# Side-chain swaps in a nanobody against ribosomal protein uS9

The target is the bacterial small ribosomal subunit protein uS9.

Target sequence: MAVSAANDFLGTGRRKSSVARVRLRPGSGNIVVNKKSLEEYFVRQQDRSAVTAPLEQAGKQAEIDVVIRVHGGGTTGQSGACRLGIARALAKFDPELEAGLREAHLMTRDGRMKERKKPGLRGARKSTQFSKR

Starting nanobody (VHH), numbered sequentially along the chain: EVQLVESGGGLVQPGGSLTLSCAASGFTIRYYAMAWYRQAPGKKRELVAGINYRGDTRYMDSVKGRFTISRDNAKNSVYLQMNSLRAEDTAVYYCATRIIDGDDLEPVWGQGTLVTVSS

Folding the sequences together gives this model.
């Protein structure tokens, strides 16, 4: 019997050698990664936070279910791939979310590279209080 | 074998209160989002309240401030406290979730408990 995935919004994220294929749909906030819950698959809080970040940025963490298959790389690469895949799928789910996701640097393979360093720019503002931390 | 069983429905006067309970068996709710839906005769089933695994909640607009969803993972149960009940809250209330089944999530629904708000 086919699963009711007809309304899934898809996104693929890559980080180093990790690839995450994300499906998301309206729901209640469940997240499945490789047939396991988020807490079972990513045991470190930093990795779990990376996965949930785009949902929290969009305010959808209690409204959307996410199903992910991820492979390759280590767990940090995998959680980063998931983050990007979720952000891309969210932008398809609701295009109005894209601007906020981009501003939070969640739609590039490395949200840090937006804070180019060097020189000239340094400091100025580092408006990265964020990354800083 | 996986089941959700609602209880606590009944007849209540406008302005009254009820607490609905949902007991889960066959799985632990700890890692899952849980929700209450309702369906009045002749109407479509609608989401009333939801709560994710971390405790973040959401409510439909017409029940905000009157209804509270909560979870007790140790008792494997979810609750809906309904205060200031109105006639339009009359419906069959269902507990629902989606659980991991292979590579996807499979919906699980309870049988429902009837709430009637009438003078």
């Amino acid at each position: 019997m086919a699963v009711s995935a007809a309304n899934d919004f898809l996104g693929t994220g890559r980080r180093k050698s990790s690839v995450a294929r994300v499906r998301l749909r309206p729901g209640s906030g469940n997240i499945v990664v490789n047939k396991k819950s988020l807490e079972e698959y990513f045991v470190r809080q930093q990795d779990r936070s990376a996965v949930t970040a785009p949902l929290e940025q969009a305010g959808k963490q209690a409204e959307i279910d996410v199903v992910i298959r991820v492979h390759g790389g280590g767990t940090t690469g995998q959680s980063g791939a998931c983050r990007l895949g979720i952000a891309r799928a969210l932008a398809k789910f609701d295009p109005e979310l894209e601007a906020g996701l981009r501003e939070a640097h969640l739609m590039t393979r490395d949200g840090r590279m937006k804070e180019r360093k060097k020189p000239g720019l340094r400091g100025a503002r580092k408006s990265t209080q964020f990354s800083k931390r | 074998e996986v089941q959700l069983v609602e209880s606590g429905g009944g007849l209540v006067q406008p302005g009254g209160s009820l607490t609905l309970s949902c007991a889960a068996s066959g799985f632990t709710i700890r890692y899952y989002a849980m929700a209450w839906y309702r369906q009045a005769p002749g109407k479509k089933r609608e989401l009333v309240a939801g709560i994710n695994y971390r405790g973040d909640t959401r409510y439909m607009d017409s029940v905000k401030g009157r209804f509270t969803i909560s979870r007790d993972n140790a008792k494997n149960s979810v609750y809906l406290q309904m205060n200031s009940l109105r006639a339009e809250d009359t419906a069959v209330y269902y507990c629902a979730t989606r659980i991991i089944d292979g590579d996807d999530l499979e919906p699980v629904w309870g049988q429902g408990t009837l709430v009637t708000v009438s003078s």

All structures and outcomes here are a model's predictions, plausible but unconfirmed by measurement.

## 1. L105->R

What happens when the binder's CDR3 leucine becomes arginine?

L105->R scores far below the starting design, which remains the running best. L105 rests against the target's N30, V32, D65 and V67, and with arginine the model cannot place the binder reliably. Although D65 offers an opposite charge, the valines probably need a compact, nonpolar partner.

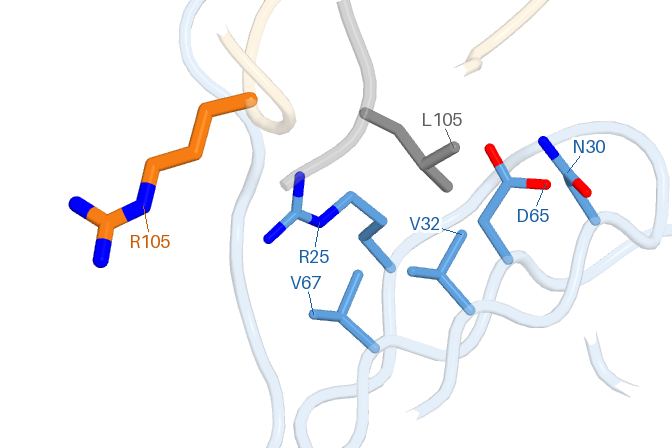
L105->R, with the old side chain in gray, the new one in orange, and target residues R25, N30, V32, D65 and V67 in blue. The close-ups each come from a single predicted structure, whose polar contacts are dashed; the discussion ignores those that don't recur across predictions.

## 2. A33->H

How does histidine compare with alanine in CDR1?

A33->H brings a large predicted loss and is dropped. The binder's A33 lies against target S28 and G29, with its backbone hydrogen-bonded to N30 in the same loop. The variant has no dependable pose, which suggests that this close approach leaves too little room for a ring.

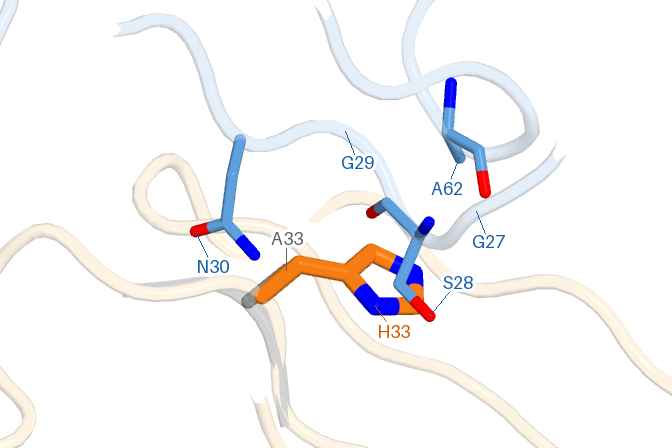
A33->H, laid onto the earlier design's pose, with target G27, S28, G29, N30 and A62.

## 3. N52->Q

What does lengthening an amide side chain in CDR2 do?

N52->Q is predicted to be harmful, so asparagine stays. The binder's N52 hydrogen-bonds to the backbone of target Q61, while the variant's placement is uncertain. Glutamine has the same amide group, but its extra carbon may carry that group past the spot where the bond can form.

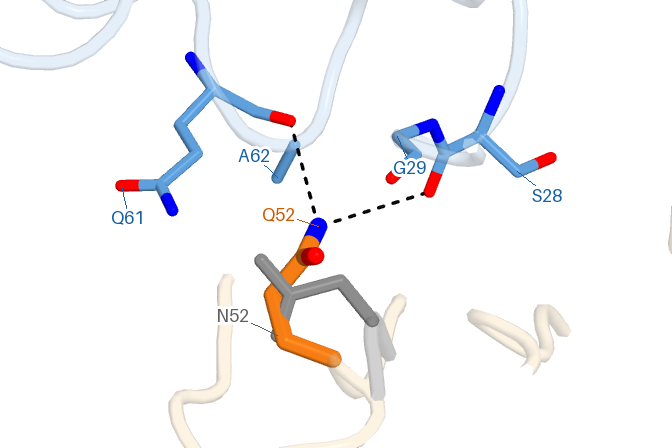
N52->Q beside target S28, G29, Q61 and A62.

## 4. I100->Q

How does the design fare with glutamine for isoleucine in CDR3?

With I100->Q it is far less likely to bind, by the model, and the swap is discarded. The binder's I100 nestles among target V32, K35, K36 and S37; with glutamine, no convincing arrangement emerges. Lysines have long hydrocarbon stems, so this patch is probably more nonpolar than its charges suggest.

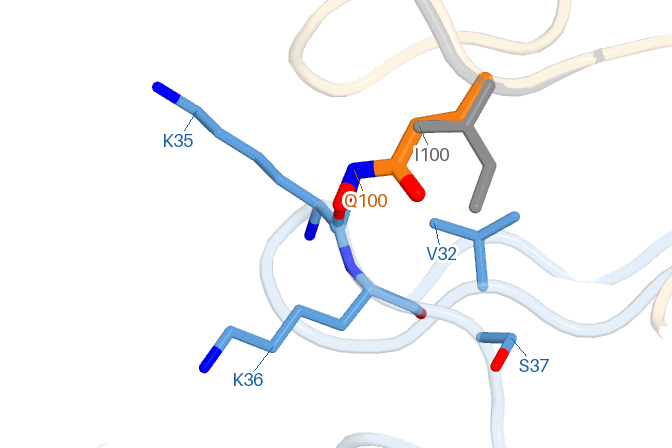
I100->Q with target V32, K35, K36 and S37.

## 5. Y31->Q

What follows when a CDR1 tyrosine gives way to glutamine?

Y31->Q scores about level with the running best, which keeps its tyrosine. The ring lies across target S37, E39 and E40, whereas glutamine contacts just S37 and hydrogen-bonds to it. The new bond may make up for the lost packing.

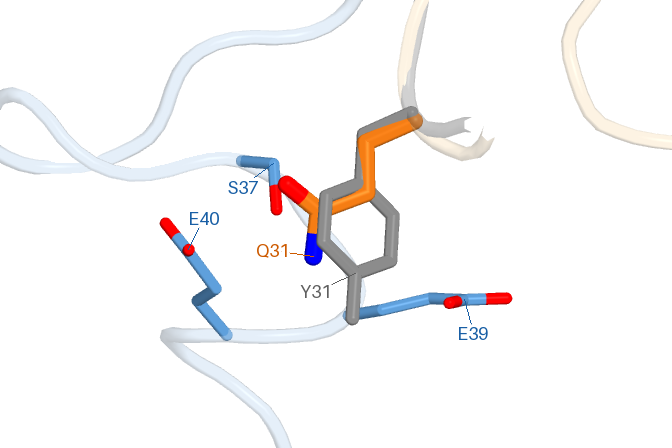
Y31->Q near target S37, E39 and E40.

## 6. G102->Y

What is the effect of tyrosine in place of a CDR3 glycine?

G102->Y makes the modelled interaction much weaker and is not kept. The binder's G102 only grazes target K35, yet the variant has no well-defined pose. The contacts do not explain this, though glycine may allow a bend in the loop that tyrosine resists.

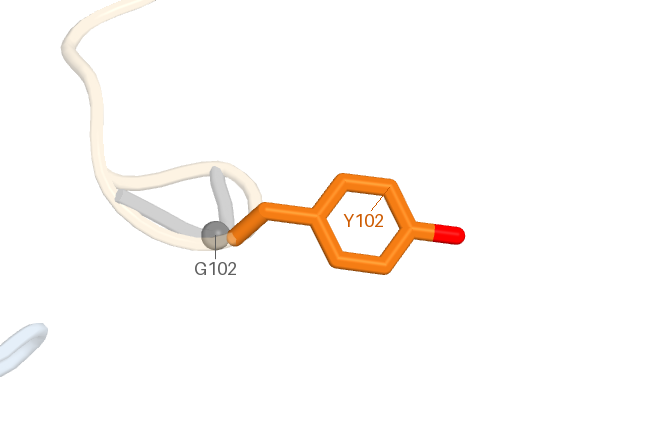
G102->Y, with no target residue close enough to be drawn.

## 7. Y53->F

What changes when a CDR2 tyrosine sheds its hydroxyl?

Y53->F gives a predicted gain and becomes the running best. Tyrosine leans on target E39, whereas phenylalanine settles against target I31 and L38. The binder's R30 also gains a salt bridge with E39. Without its hydroxyl, the ring probably suits the nonpolar patch better, and its move may free the glutamate for a charged partner.

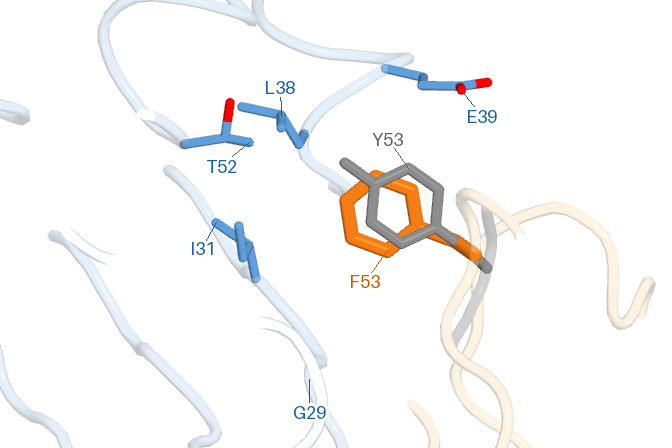
Y53->F among target G29, I31, L38, E39 and T52.

## 8. R54->Y

With F53 in place, how does tyrosine do at the next binder position?

R54->Y scores far below the running best and is set aside. In the running best, R54 has only glancing contact with target Q45, T52 and E56, so lost contacts hardly explain the drop. The model is unsure where the variant sits, perhaps because a broad, rigid ring cannot adapt as a flexible chain does.

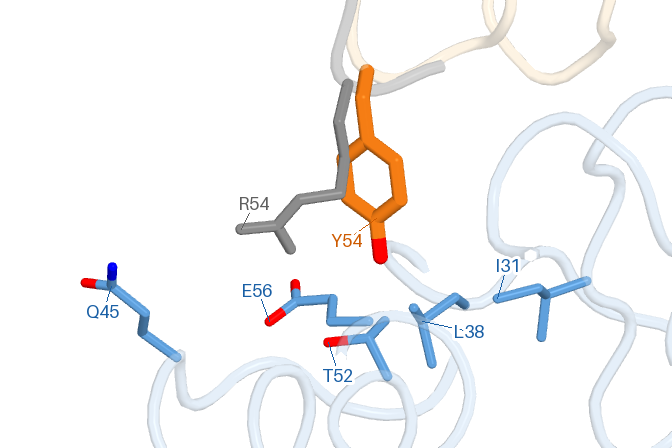
R54->Y with target I31, L38, Q45, T52 and E56.

## 9. I100->S

How does a small polar side chain perform at binder position 100?

I100->S is predicted to be very harmful, and isoleucine is retained. Its packing against target V32, K35, K36 and S37 gives way to an uncertain pose. Since both serine and the longer glutamine fare badly, the likely requirement is nonpolar bulk.

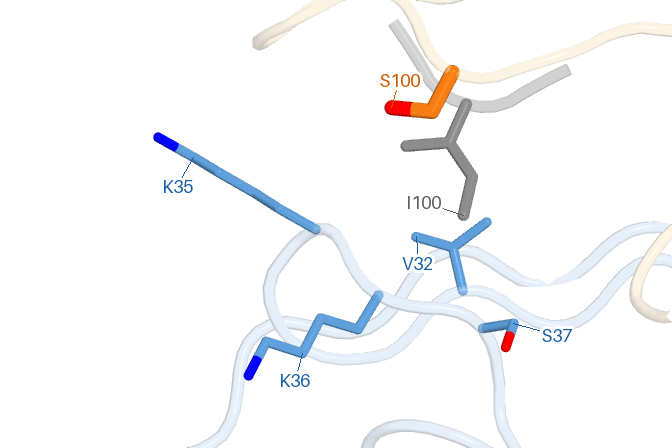
I100->S, laid onto the earlier design's pose, with target V32, K35, K36 and S37.

## 10. D56->Y

What happens when a CDR2 aspartate becomes tyrosine?

The modelled interaction gets stronger with D56->Y, which joins F53 in the running best. Both side chains lie against target Q61. Elsewhere, the backbone of binder R98 recovers a hydrogen bond to target N30 seen in the starting design. The ring may give Q61 a broader surface, and removing a negative charge may help near target E56.

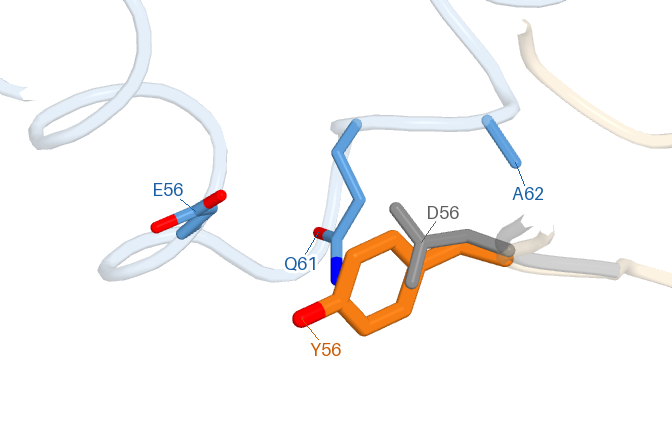
D56->Y beside target E56, Q61 and A62.

## 11. R98->Q

What comes of trading a CDR3 arginine for glutamine?

R98->Q produces a large predicted loss, so the running best is unchanged. The binder's R98 forms a salt bridge with target D65, hydrogen-bonds to the backbone of target P26, and uses its own backbone to bond to target N30. The variant cannot be placed with confidence. Arginine does sit near the like-charged target R25, but its favorable contacts apparently outweigh that repulsion.

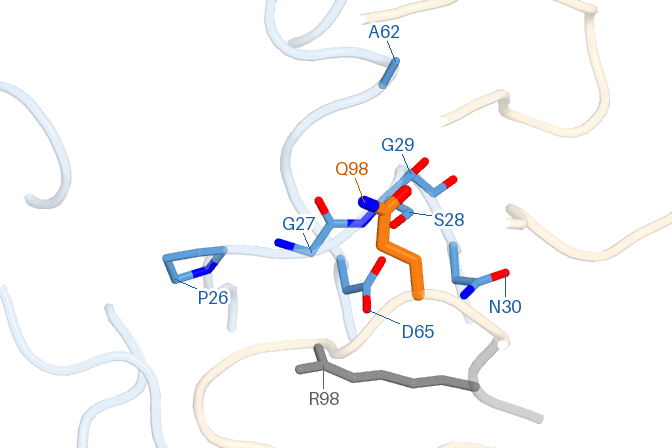
R98->Q, laid onto the earlier design's pose, with target P26 through N30, A62 and D65.

## 12. G102->Y

How does tyrosine at 102 fare now that the binder carries F53 and Y56?

G102->Y scores below the running best, and glycine stays. This time the variant has a pose, in which tyrosine, like glycine, merely brushes target K35. Elsewhere, binder R98 loses its hydrogen bond to the backbone of target P26, and the backbone of binder D103 loses its bond to target R23. This suggests that the swap disturbs the shape of CDR3.

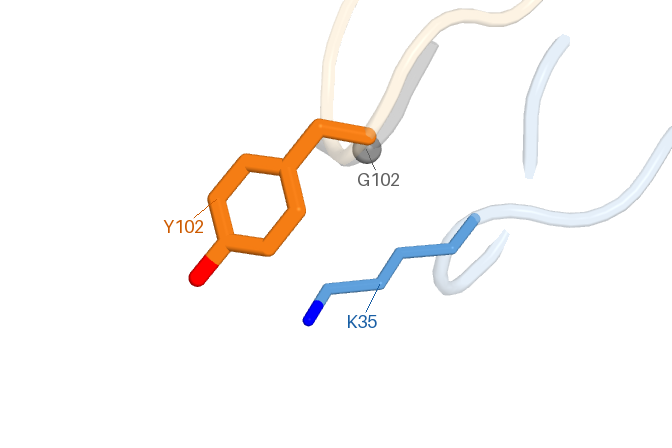
G102->Y with target K35.

## 13. R54->Q

What comes of trading arginine for glutamine at binder position 54?

R54->Q makes the design more likely to bind, by the model, and is carried forward with F53 and Y56. Before this swap, R54 hydrogen-bonds to target T52 and forms a salt bridge with target E56, but lies close to the positive target R48. Glutamine only skims T52 and E56.

Relief of repulsion may be worth more than the lost bonds. Tyrosine also removes the charge, yet fares badly in an earlier design, so a slim, flexible shape probably matters too.

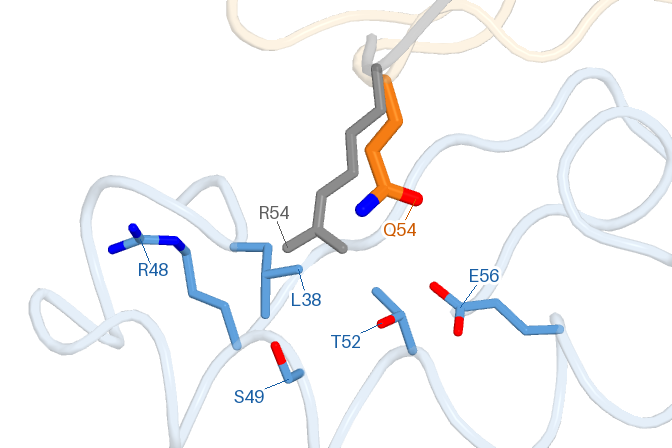
R54->Q among target L38, R48, S49, T52 and E56.

## 14. R30->K

How does lysine compare with arginine in CDR1?

R30->K is predicted to be harmless but offers no clear gain, so the running best keeps R30. Arginine forms a salt bridge with target E39, which lysine scarcely reaches. That bridge therefore seems to contribute little, hinting that the earlier gain from Y53->F owes more to the ring's new packing.

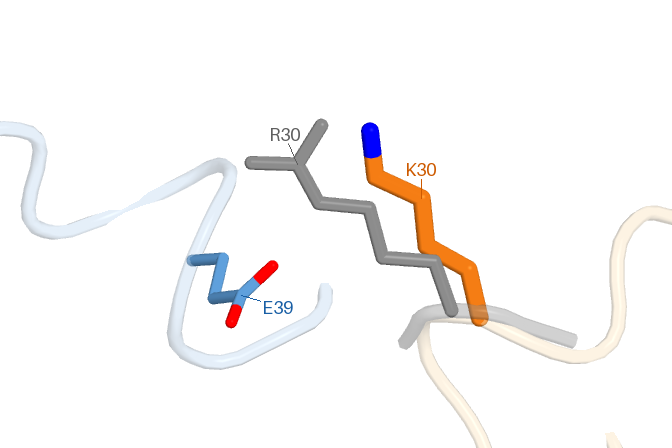
R30->K with target E39.

## 15. T28->D

What does adding a negative charge to CDR1 do?

T28->D leaves the modelled interaction about as strong as before and is not adopted. Neither threonine nor aspartate keeps up a contact with the target from this binder position, which probably explains the indifference.

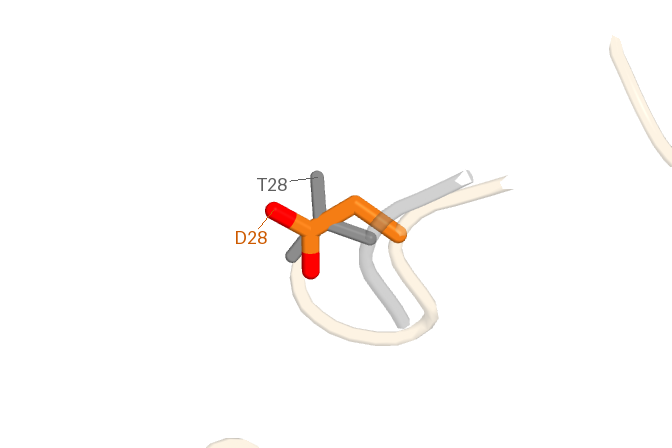
T28->D, with no target residue near enough to be shown.

## 16. E106->A

What does removing a negative charge from CDR3 do?

E106->A scores roughly the same as the running best, which stays as it is. Neither glutamate nor alanine has a lasting contact with the target. Although it neighbors the binder's sensitive L105, this side chain appears to play little part in the interface.

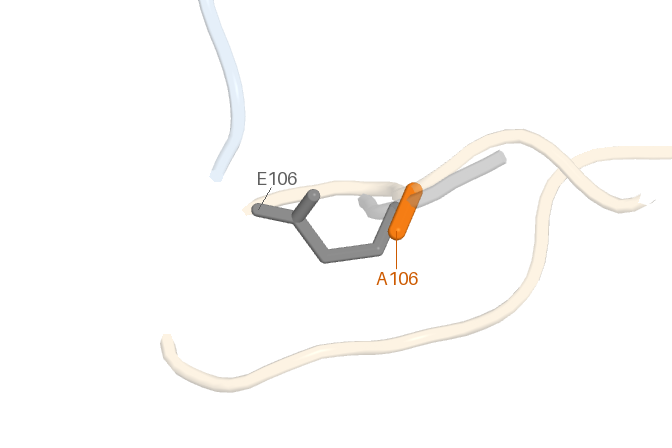
E106->A, with no target residue within drawing range.

## The final design

The overall best carries Y53->F, R54->Q and D56->Y, all in CDR2. It scores far above the starting design, and the model is confident of its interface.

Final sequence: EVQLVESGGGLVQPGGSLTLSCAASGFTIRYYAMAWYRQAPGKKRELVAGINFQGYTRYMDSVKGRFTISRDNAKNSVYLQMNSLRAEDTAVYYCATRIIDGDDLEPVWGQGTLVTVSS

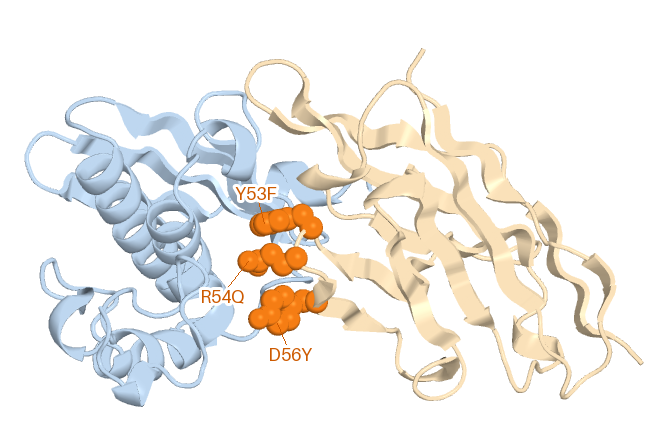
The whole final complex, with the target in pale blue, the binder in pale orange and the side chains that differ from the start as orange spheres.

## What this target wants from a binder

The predictions favor a CDR3 that combines nonpolar packing with matched charges. The binder's I100 and L105 both cover target V32 and appear to need hydrophobic side chains, while R98 supplies a positive partner for target D65. The binder's D103 pairs with target R69, and its D104 with target R23 and R25, though no variant tests these aspartates.

In CDR2, the model prefers phenylalanine at 53 against target I31 and L38, tyrosine at 56 against target Q61, and the short asparagine at 52 for the bond to Q61's backbone. At 54, near target R48, it favors neutral, flexible glutamine. Binder positions 28, 30, 31 and 106 tolerate the swaps tried.

The predictions also favor keeping the binder's A33 and G102 small, probably for close fit and loop shape respectively. They argue against rings at binder positions 33, 54 and 102, a longer amide at 52, polar or charged replacements at 100 and 105, and giving up the arginine at 98.